Designing a minibinder against a UPF0033 domain protein

The target is a UPF0033 domain-containing protein from Alphaproteobacteria.

Target sequence: MKNKNSEPKYFLDITKEVCPITFVRVRLQIEKMSPNEILEVLLQGEEPMSSILSSVEELGHTILSVDLDPPSDKVSPPIYRALIKSQAKGKDN

Starting binder sequence: SEPSKLMRKFEKAFIVLMKKLARYKKKGGKVDEETFEKFTDAALRKVGDFDEKQRKEFKELARRNYDPFLEVVEENPDEILKLDDDEEEN

Modelled complex:
């Protein structure tokens, strides 16, 4: 029974796109978000998923979860559903 | 990991490329394949530390995505210019 702050407000399906367009679209969507808002993103392929989520974390945002969608590997390459919480962008001393 | 280091450099170069395209279009420029390739080369030089194989790989990725890159730039010019510009920005 956890808090419900992980409800996504935005959704981005980039399963039809390839790197680097996928990376760019995720960055642009997060740029439009306020702190603590959550983006649900669909990504296809382990390499694009890992690369994009690593980039997002280095920018300071939080990866809340990553799950297969559907929950099996019947889709090839597999599709992942990731929840990303944006963090405040202010950098002060 | 080592693959994420190269991918990070590619990501930086793609952002630089997108910004160059956005600025060019805001000044009334029309992007053709020659201009796109010149901006791609400039982005690689600005980020630096690419070997010849990596430069070829990046240029191939950029070329394959010519049309969708231009579409994103045309639809989001101001948003692209906001990426990574908080220190050199007004």
């Amino acid at each position: 029974m956890k808090n419900k702050n992980s409800e996504p407000k935005y959704f981005l399906d980039i399963t039809k796109e390839v790197c680097p367009i996928t990376f760019v679209r995720v960055r642009l969507q997060i740029e439009k978000m306020s702190p603590n808002e959550i983006l649900e993103v669909l990504l296809q392929g382990e390499e694009p998923m890992s690369s994009i989520l690593s980039s997002v974390e280095e920018l300071g945002h939080t990866i809340l979860s990553v799950d297969l969608d559907p929950p099996s590997d019947k889709v090839s390459p597999p599709i992942y559903r990731a929840l990303i919480k944006s963090q405040a962008k202010g950098k002060d001393n | 990991s080592e693959p994420s280091k190269l991918m990070r450099k590619f990501e930086k170069a793609f952002i630089v490329l997108m910004k160059k395209l956005a600025r060019y279009k805001k000044k009334g420029g029309k992007v053709d394949e020659e201009t796109f390739e010149k901006f791609t080369d400039a982005a690689l030089r600005k980020v630096g530390d690419f070997d010849e194989k990596q430069r070829k790989e990046f240029k191939e990725l950029a070329r394959r995505n010519y049309d969708p890159f231009l579409e994103v730039v045309e639809e989001n010019p101001d948003e692209i210019l906001k990426l990574d510009d908080d220190e050199e920005e007004n």

All structures and outcomes here come from computation, and none from experiment.

Q: The binder's V72, in helix 3, lightly brushes the target's V24, R25 and L28. Is binding impaired by V72G?

A: Yes, it is predicted to be severely impaired, and the binder can no longer be placed reliably. Glycine removes the side chain and tends to destabilize helices, so valine may matter as structural support.

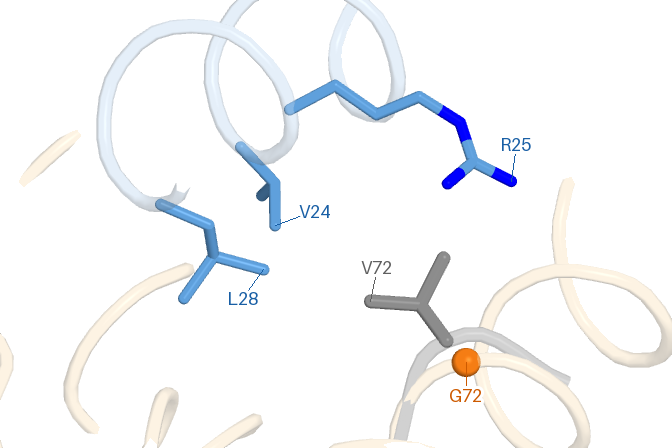
Binder substitution V72G overlaid on the earlier pose near target V24, R25 and L28, with the old side chain gray, the new one orange and target residues blue. In every panel, a dashed line is a polar contact in that particular model; the discussion ignores those that don't recur across predictions.

Q: Binder E11, in helix 1, rests against target F23 and hydrogen-bonds to S55, while binder E79, in helix 4, meets target K32. Does E11N/E79K undermine what the starting design does well?

A: Yes, predicted binding weakens. N11 keeps glutamate's contacts, but K79 only grazes target L28, and binder R8 stops packing against target E58. Repulsion between K79 and target K32 could contribute, though neither substitution is tested alone.

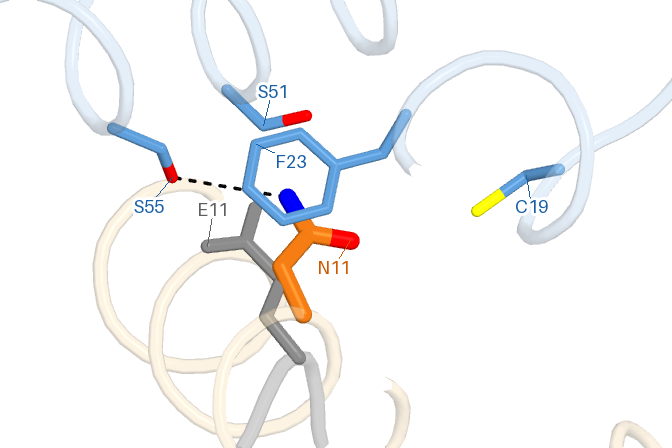
E11N with target C19, F23, S51 and S55.

Q: Binder N76 sits in a loop against target L28. Could N76Y cost the binder some of its grip?

A: Yes, the modelled grip loosens. Tyrosine reaches target K32 as well as L28, but binder L83 loses target E31. The bulky ring may nudge the neighboring stretch out of place.

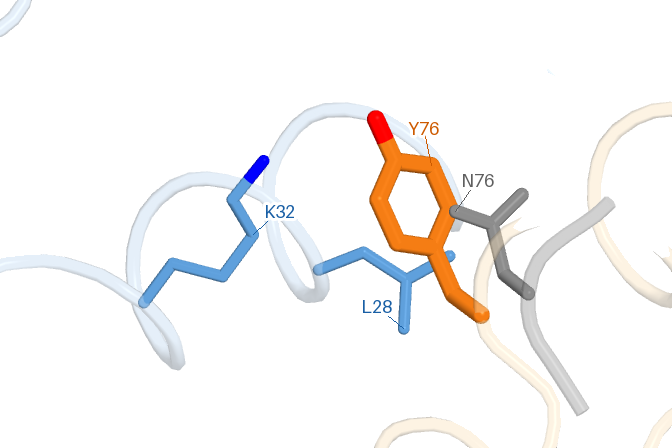
N76Y with target L28 and K32.

Q: Binder L83, a loop residue, nestles against target R27, L28 and E31. Is L83R expected to increase affinity?

A: No, a large decrease is expected, and no dependable binding arrangement emerges. Leucine probably suits the nonpolar surface of L28 and the stems of its neighbors, whereas arginine would bring positive charge close to R27.

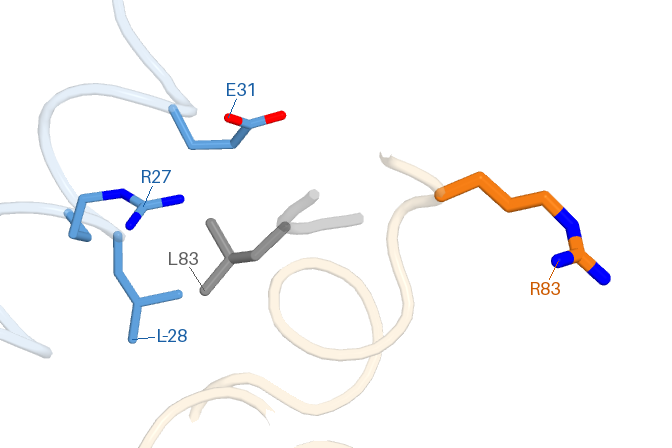
L83R overlaid on the earlier pose beside target R27, L28 and E31.

Q: Binder E11 contacts target F23 and S55, and binder K82, in helix 4, skims target E31. Can you tell me whether E11W/K82H improves or worsens binding?

A: It worsens predicted binding. W11 lies against target P20 and F23 without the hydrogen bond to S55, and H82 finds no lasting partner. Binder R8 and I15 also lose packing against target E58 and F23, respectively, so tryptophan may crowd helix 1.

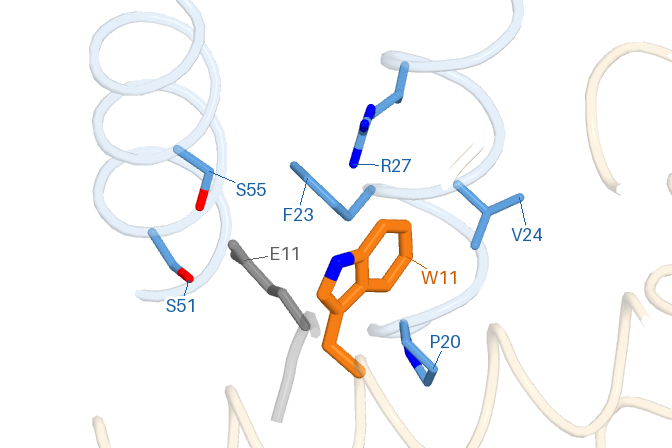
E11W with target residues including P20, F23 and S55.

Q: Binder M7, in helix 1, just reaches target S51, a turn away from E11 and its contacts with target F23 and S55. How would M7Q/E11K change engagement with the target?

A: Computed engagement weakens, and the binder's position becomes uncertain. The pair removes a nonpolar side chain and reverses a charge on the same helix face, and either could be responsible.

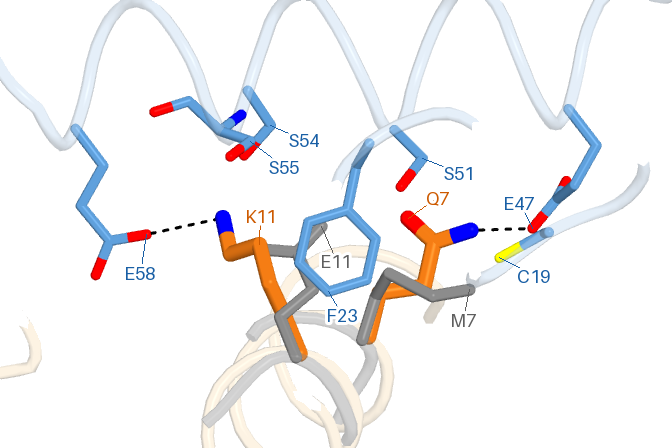
M7Q/E11K with target residues including F23, S51 and S55.

Q: Binder I15, in helix 1, leans on target F23, and binder I80, in helix 4, on target L28. Is binding impaired by I15L/I80Q?

A: No, predicted binding is about preserved. L15 touches both F23 and R27 of the target, while Q80 leaves L28 and only brushes K32, and binder F69 loses target P20. Gains and losses may cancel, and the starting design is retained.

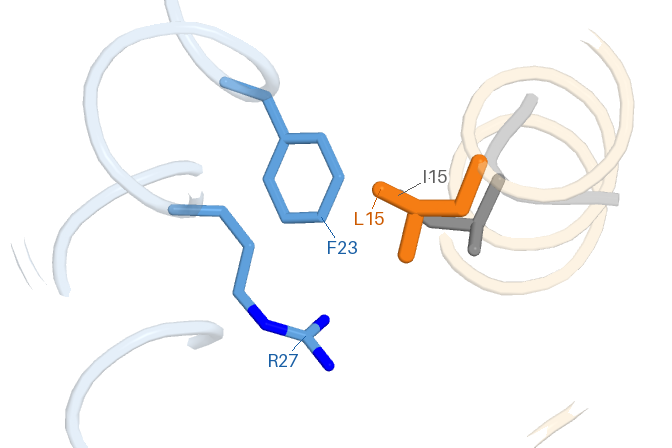
I15L with target F23 and R27.

Q: Binder loop residues N76 and D84 respectively rest on target L28 and graze target R27. Does N76E/D84S undermine the existing interface?

A: No, it builds on it in the predictions, and this candidate becomes the best design so far. E76 forms a salt bridge with target K32, and S84 hydrogen-bonds to target R27 and E31 through backbone and side chain. Both plausibly suit this charged patch, but their contributions cannot be separated.

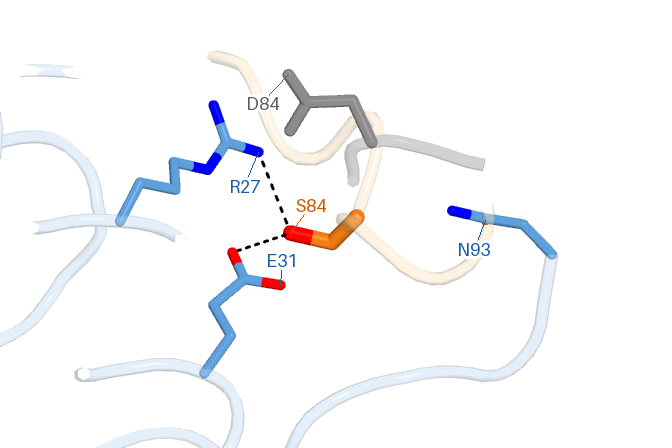
D84S with target R27, E31 and N93.

Q: Binder F14, in helix 1, presses against target P20. Could F14G cost the binder some grip?

A: No, the modelled grip tightens, and G14 is carried forward. Glycine only skims target P20 and V24, but the binder shifts: its M7 gains target E47 and P48, and its R8 gains S51. Binder L61 and E79 give up packing against target P20 and K32, respectively, and the salt bridge from binder E75 to target R25 goes. The ring may have kept helix 1 from settling into a better position.

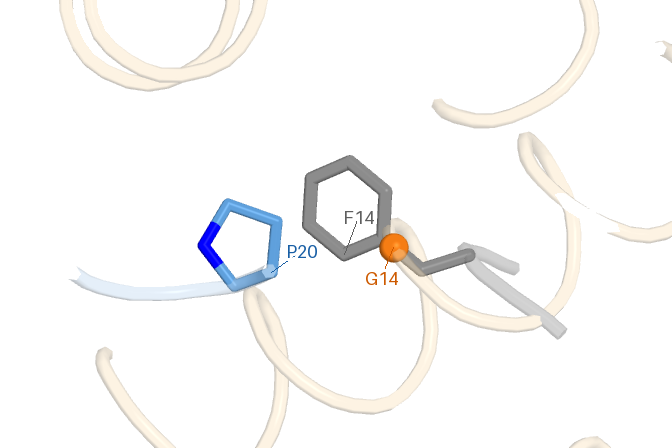
F14G with target P20.

Q: Binder S4, early in helix 1, lightly touches target E47, S50 and S51. Binder E11 now fits against target F23, S51 and I52, hydrogen-bonding to S51, S55 and the backbone of I52. Is S4Q/E11I expected to increase affinity?

A: No, a large decrease is expected. Q4 makes no consistent contact, and I11 meets target C19 and F23 but cannot replace glutamate's hydrogen bonds, a likely cost. Binder M7 also loses target E47 and P48, and binder N65 loses its hydrogen bond to the target's C19 backbone.

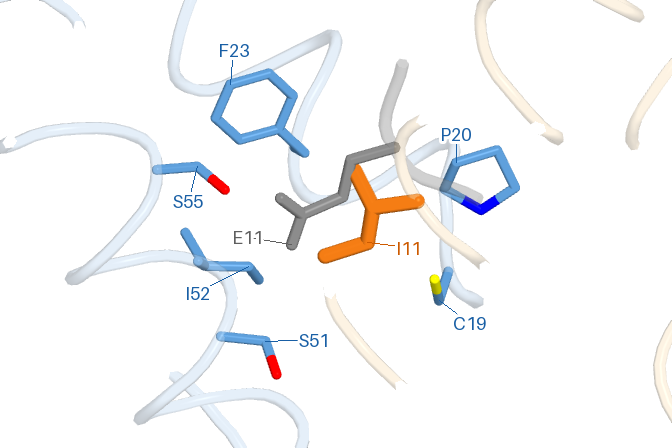
E11I with target residues including C19, F23, S51, I52 and S55.

Q: In binder helix 3, L61 grazes target V18, C19 and P20, and P68 sits against target I21. Does L61Y/P68Y improve or worsen binding?

A: It greatly worsens predicted binding. Y61 touches target C19, while Y68 lies against target E17 and I21 and hydrogen-bonds to E17 and R25. However, binder N65 loses both its bond to C19 and its contact with I21, suggesting that the added bulk displaces helix 3.

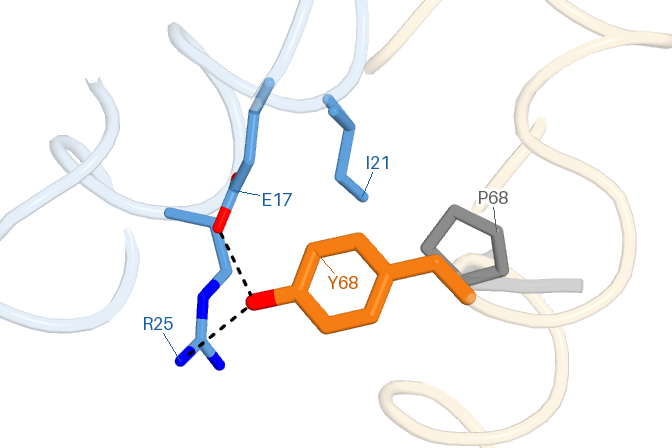
P68Y with target E17, I21 and R25.

Q: Binder E11 hydrogen-bonds to target S51, I52 and S55, and binder L83 covers target R27, L28 and E31. How would E11K/L83V change engagement?

A: Modelled engagement weakens sharply. K11 meets target C19 and F23 and bonds to S55 but loses S51 and I52, while V83 reaches only R27. Binder M7 and R8 shed contacts too, despite gains from binder L61 to target V18 and binder E71 to target R25. Lysine cannot accept hydrogen bonds and valine is shorter than leucine, so both may fit poorly.

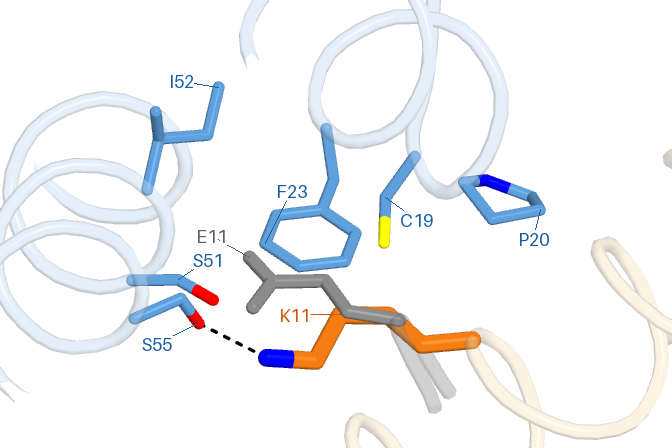
E11K with target residues including C19, F23, S51, I52 and S55.

Q: Binder L61 lies at the edge of target V18, C19 and P20, and binder E76 pairs with target K32. Is binding impaired by L61Q/E76N?

A: Yes, heavily, according to the prediction. Q61 just brushes C19, and N76 returns to target L28, with a hydrogen bond to K32 replacing the salt bridge. Binder N65 again loses its bond to C19. Either the lost charge pairing or the lost leucine could explain the drop.

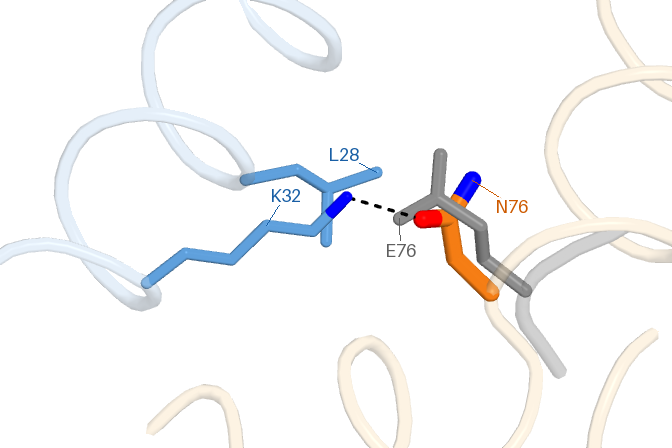
E76N with target L28 and K32.

Q: Binder I15 now spans target F23, V24 and R27. Does I15T undermine what the best design so far does well?

A: Yes, computed binding falls. Threonine makes only faint contact with those residues, while binder N65 loses its bond to target C19 and binder P68 leaves target I21. This largely hydrophobic patch seems to need a larger, nonpolar side chain.

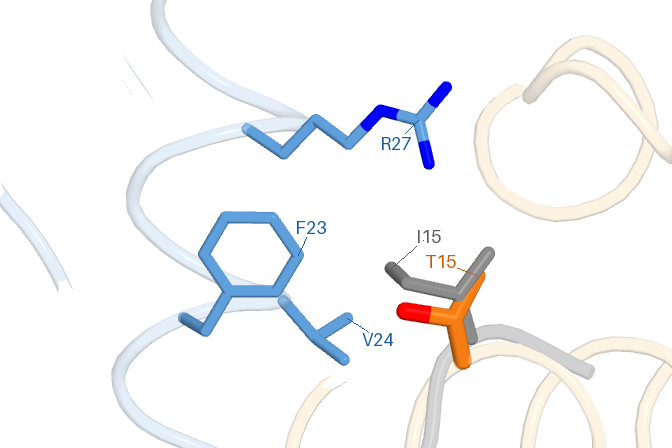
I15T with target F23, V24 and R27.

Q: Binder I80 rests on target L28. Could I80T cost the binder some grip?

A: Yes, the predicted grip loosens greatly, leaving no trustworthy placement. Threonine may be too short to cover L28. Polarity alone is a doubtful explanation, since the longer glutamine is tolerated alongside I15L in the starting design.

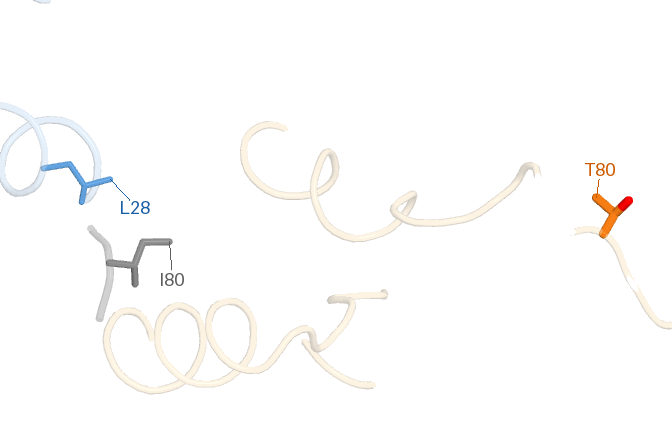
I80T overlaid on the earlier pose beside target L28.

Q: In binder helix 3, L61 skims target V18, C19 and P20, and E71 skims target R25. Is L61F/E71Y expected to increase affinity?

A: No, a steep decrease is expected, with the binder's position unresolved. The light original contacts do not explain this. Every candidate replacing L61 fares much worse, hinting at a structural role for leucine, but each carries another substitution.

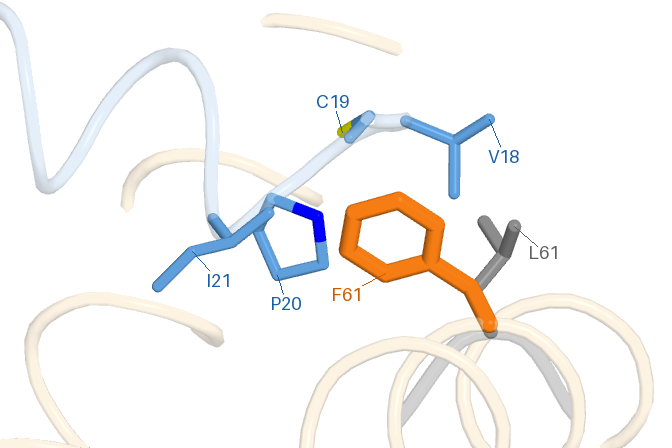
L61F overlaid on the earlier pose near target V18, C19, P20 and I21.

Q: In binder helix 3, N65 bonds to the target's C19 backbone and touches I21, while F69 lies against target P20 and I21. Does N65Q/F69Y improve or worsen binding?

A: It makes predicted binding much worse, and no convincing complex emerges. Both substitutions are conservative, yet both lengthen a side chain, which a snug site might not accommodate.

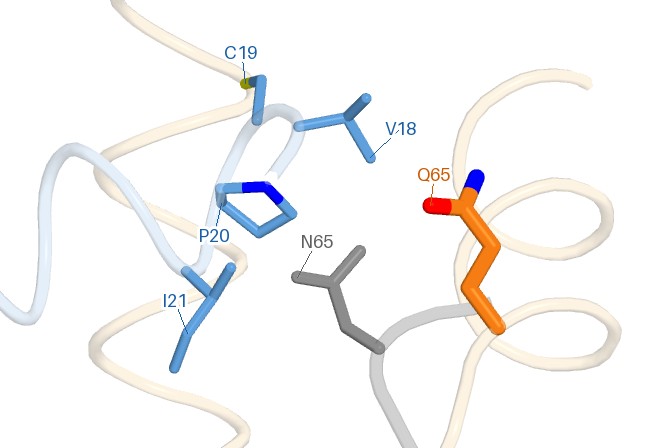
N65Q overlaid on the earlier pose near target V18, C19, P20 and I21.

Q: In binder helix 1, P3 meets target E47, while R8 lies along target S51 and S54 and forms a salt bridge with E58. How would P3M/R8N change engagement?

A: Computed engagement is essentially unchanged, so neither substitution is kept. M3 still meets E47, and N8 hydrogen-bonds to target S51 and S55. These bonds may make up for the missing salt bridge.

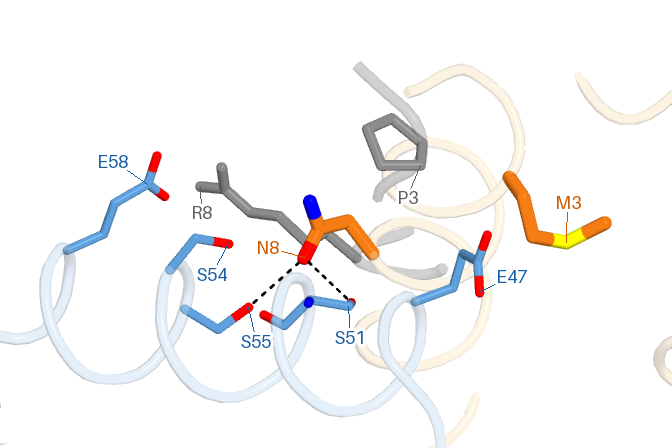
P3M/R8N with target residues including E47, S51, S55 and E58.

Q: Binder S4 only grazes target E47, S50 and S51, while binder R8 contacts target S51, S54 and E58. Is binding impaired by S4V/R8M?

A: Not at all. Predicted binding is enhanced, and both substitutions are kept. V4 fits more fully against E47, S50 and S51. M8 lies along S51, S54 and E58, with a hydrogen bond from its backbone to S51. Better coverage of this target helix probably outweighs the lost salt bridge, though the credit belongs to the pair.

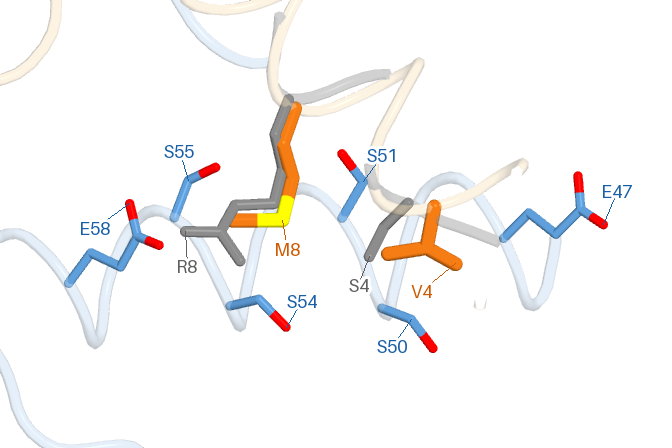
S4V/R8M with target residues including E47, S50, S51, S54 and E58.

This last candidate is the best overall. It carries S4V/R8M/F14G/N76E/D84S and is predicted to bind far better than the starting design, with a confidently modelled interface.

Final binder sequence: SEPVKLMMKFEKAGIVLMKKLARYKKKGGKVDEETFEKFTDAALRKVGDFDEKQRKEFKELARRNYDPFLEVVEEEPDEILKLSDDEEEN

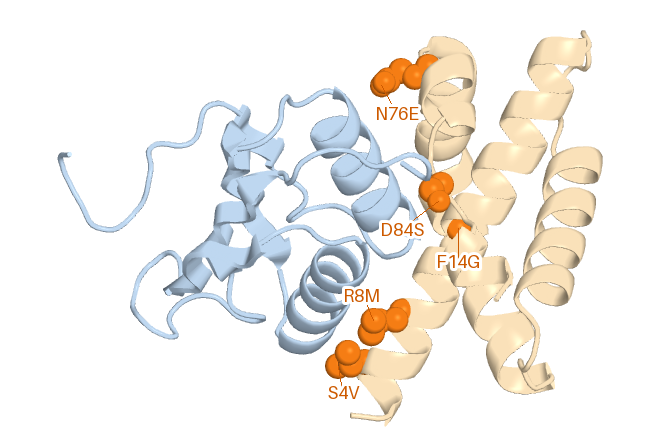
The final complex, with the target pale blue, the binder pale orange and side chains that differ from the start as orange spheres.

On binder helix 1, the predictions favor nonpolar V4, M7 and M8 along the target helix from E47 to E58. They favor keeping E11, which accepts hydrogen bonds around target S51, I52 and S55; every candidate replacing it fares worse, although always with another substitution. Position 14 does better with glycine than phenylalanine, while position 15 suits a sizeable hydrophobic side chain against target F23, V24 and R27.

On binder helix 3, the predictions favor leaving N65, P68 and F69 against target I21, with F69 also covering P20, and keeping L61 and V72 despite their light contacts. Further along, they favor binder I80 and L83 around target L28, flanked by acidic E76 opposite target K32 and small, polar S84 beside target R27.

The changes they disfavor are added bulk on helix 3, glycine at binder position 72, threonine at 15 or 80, tyrosine at 76 and arginine at 83.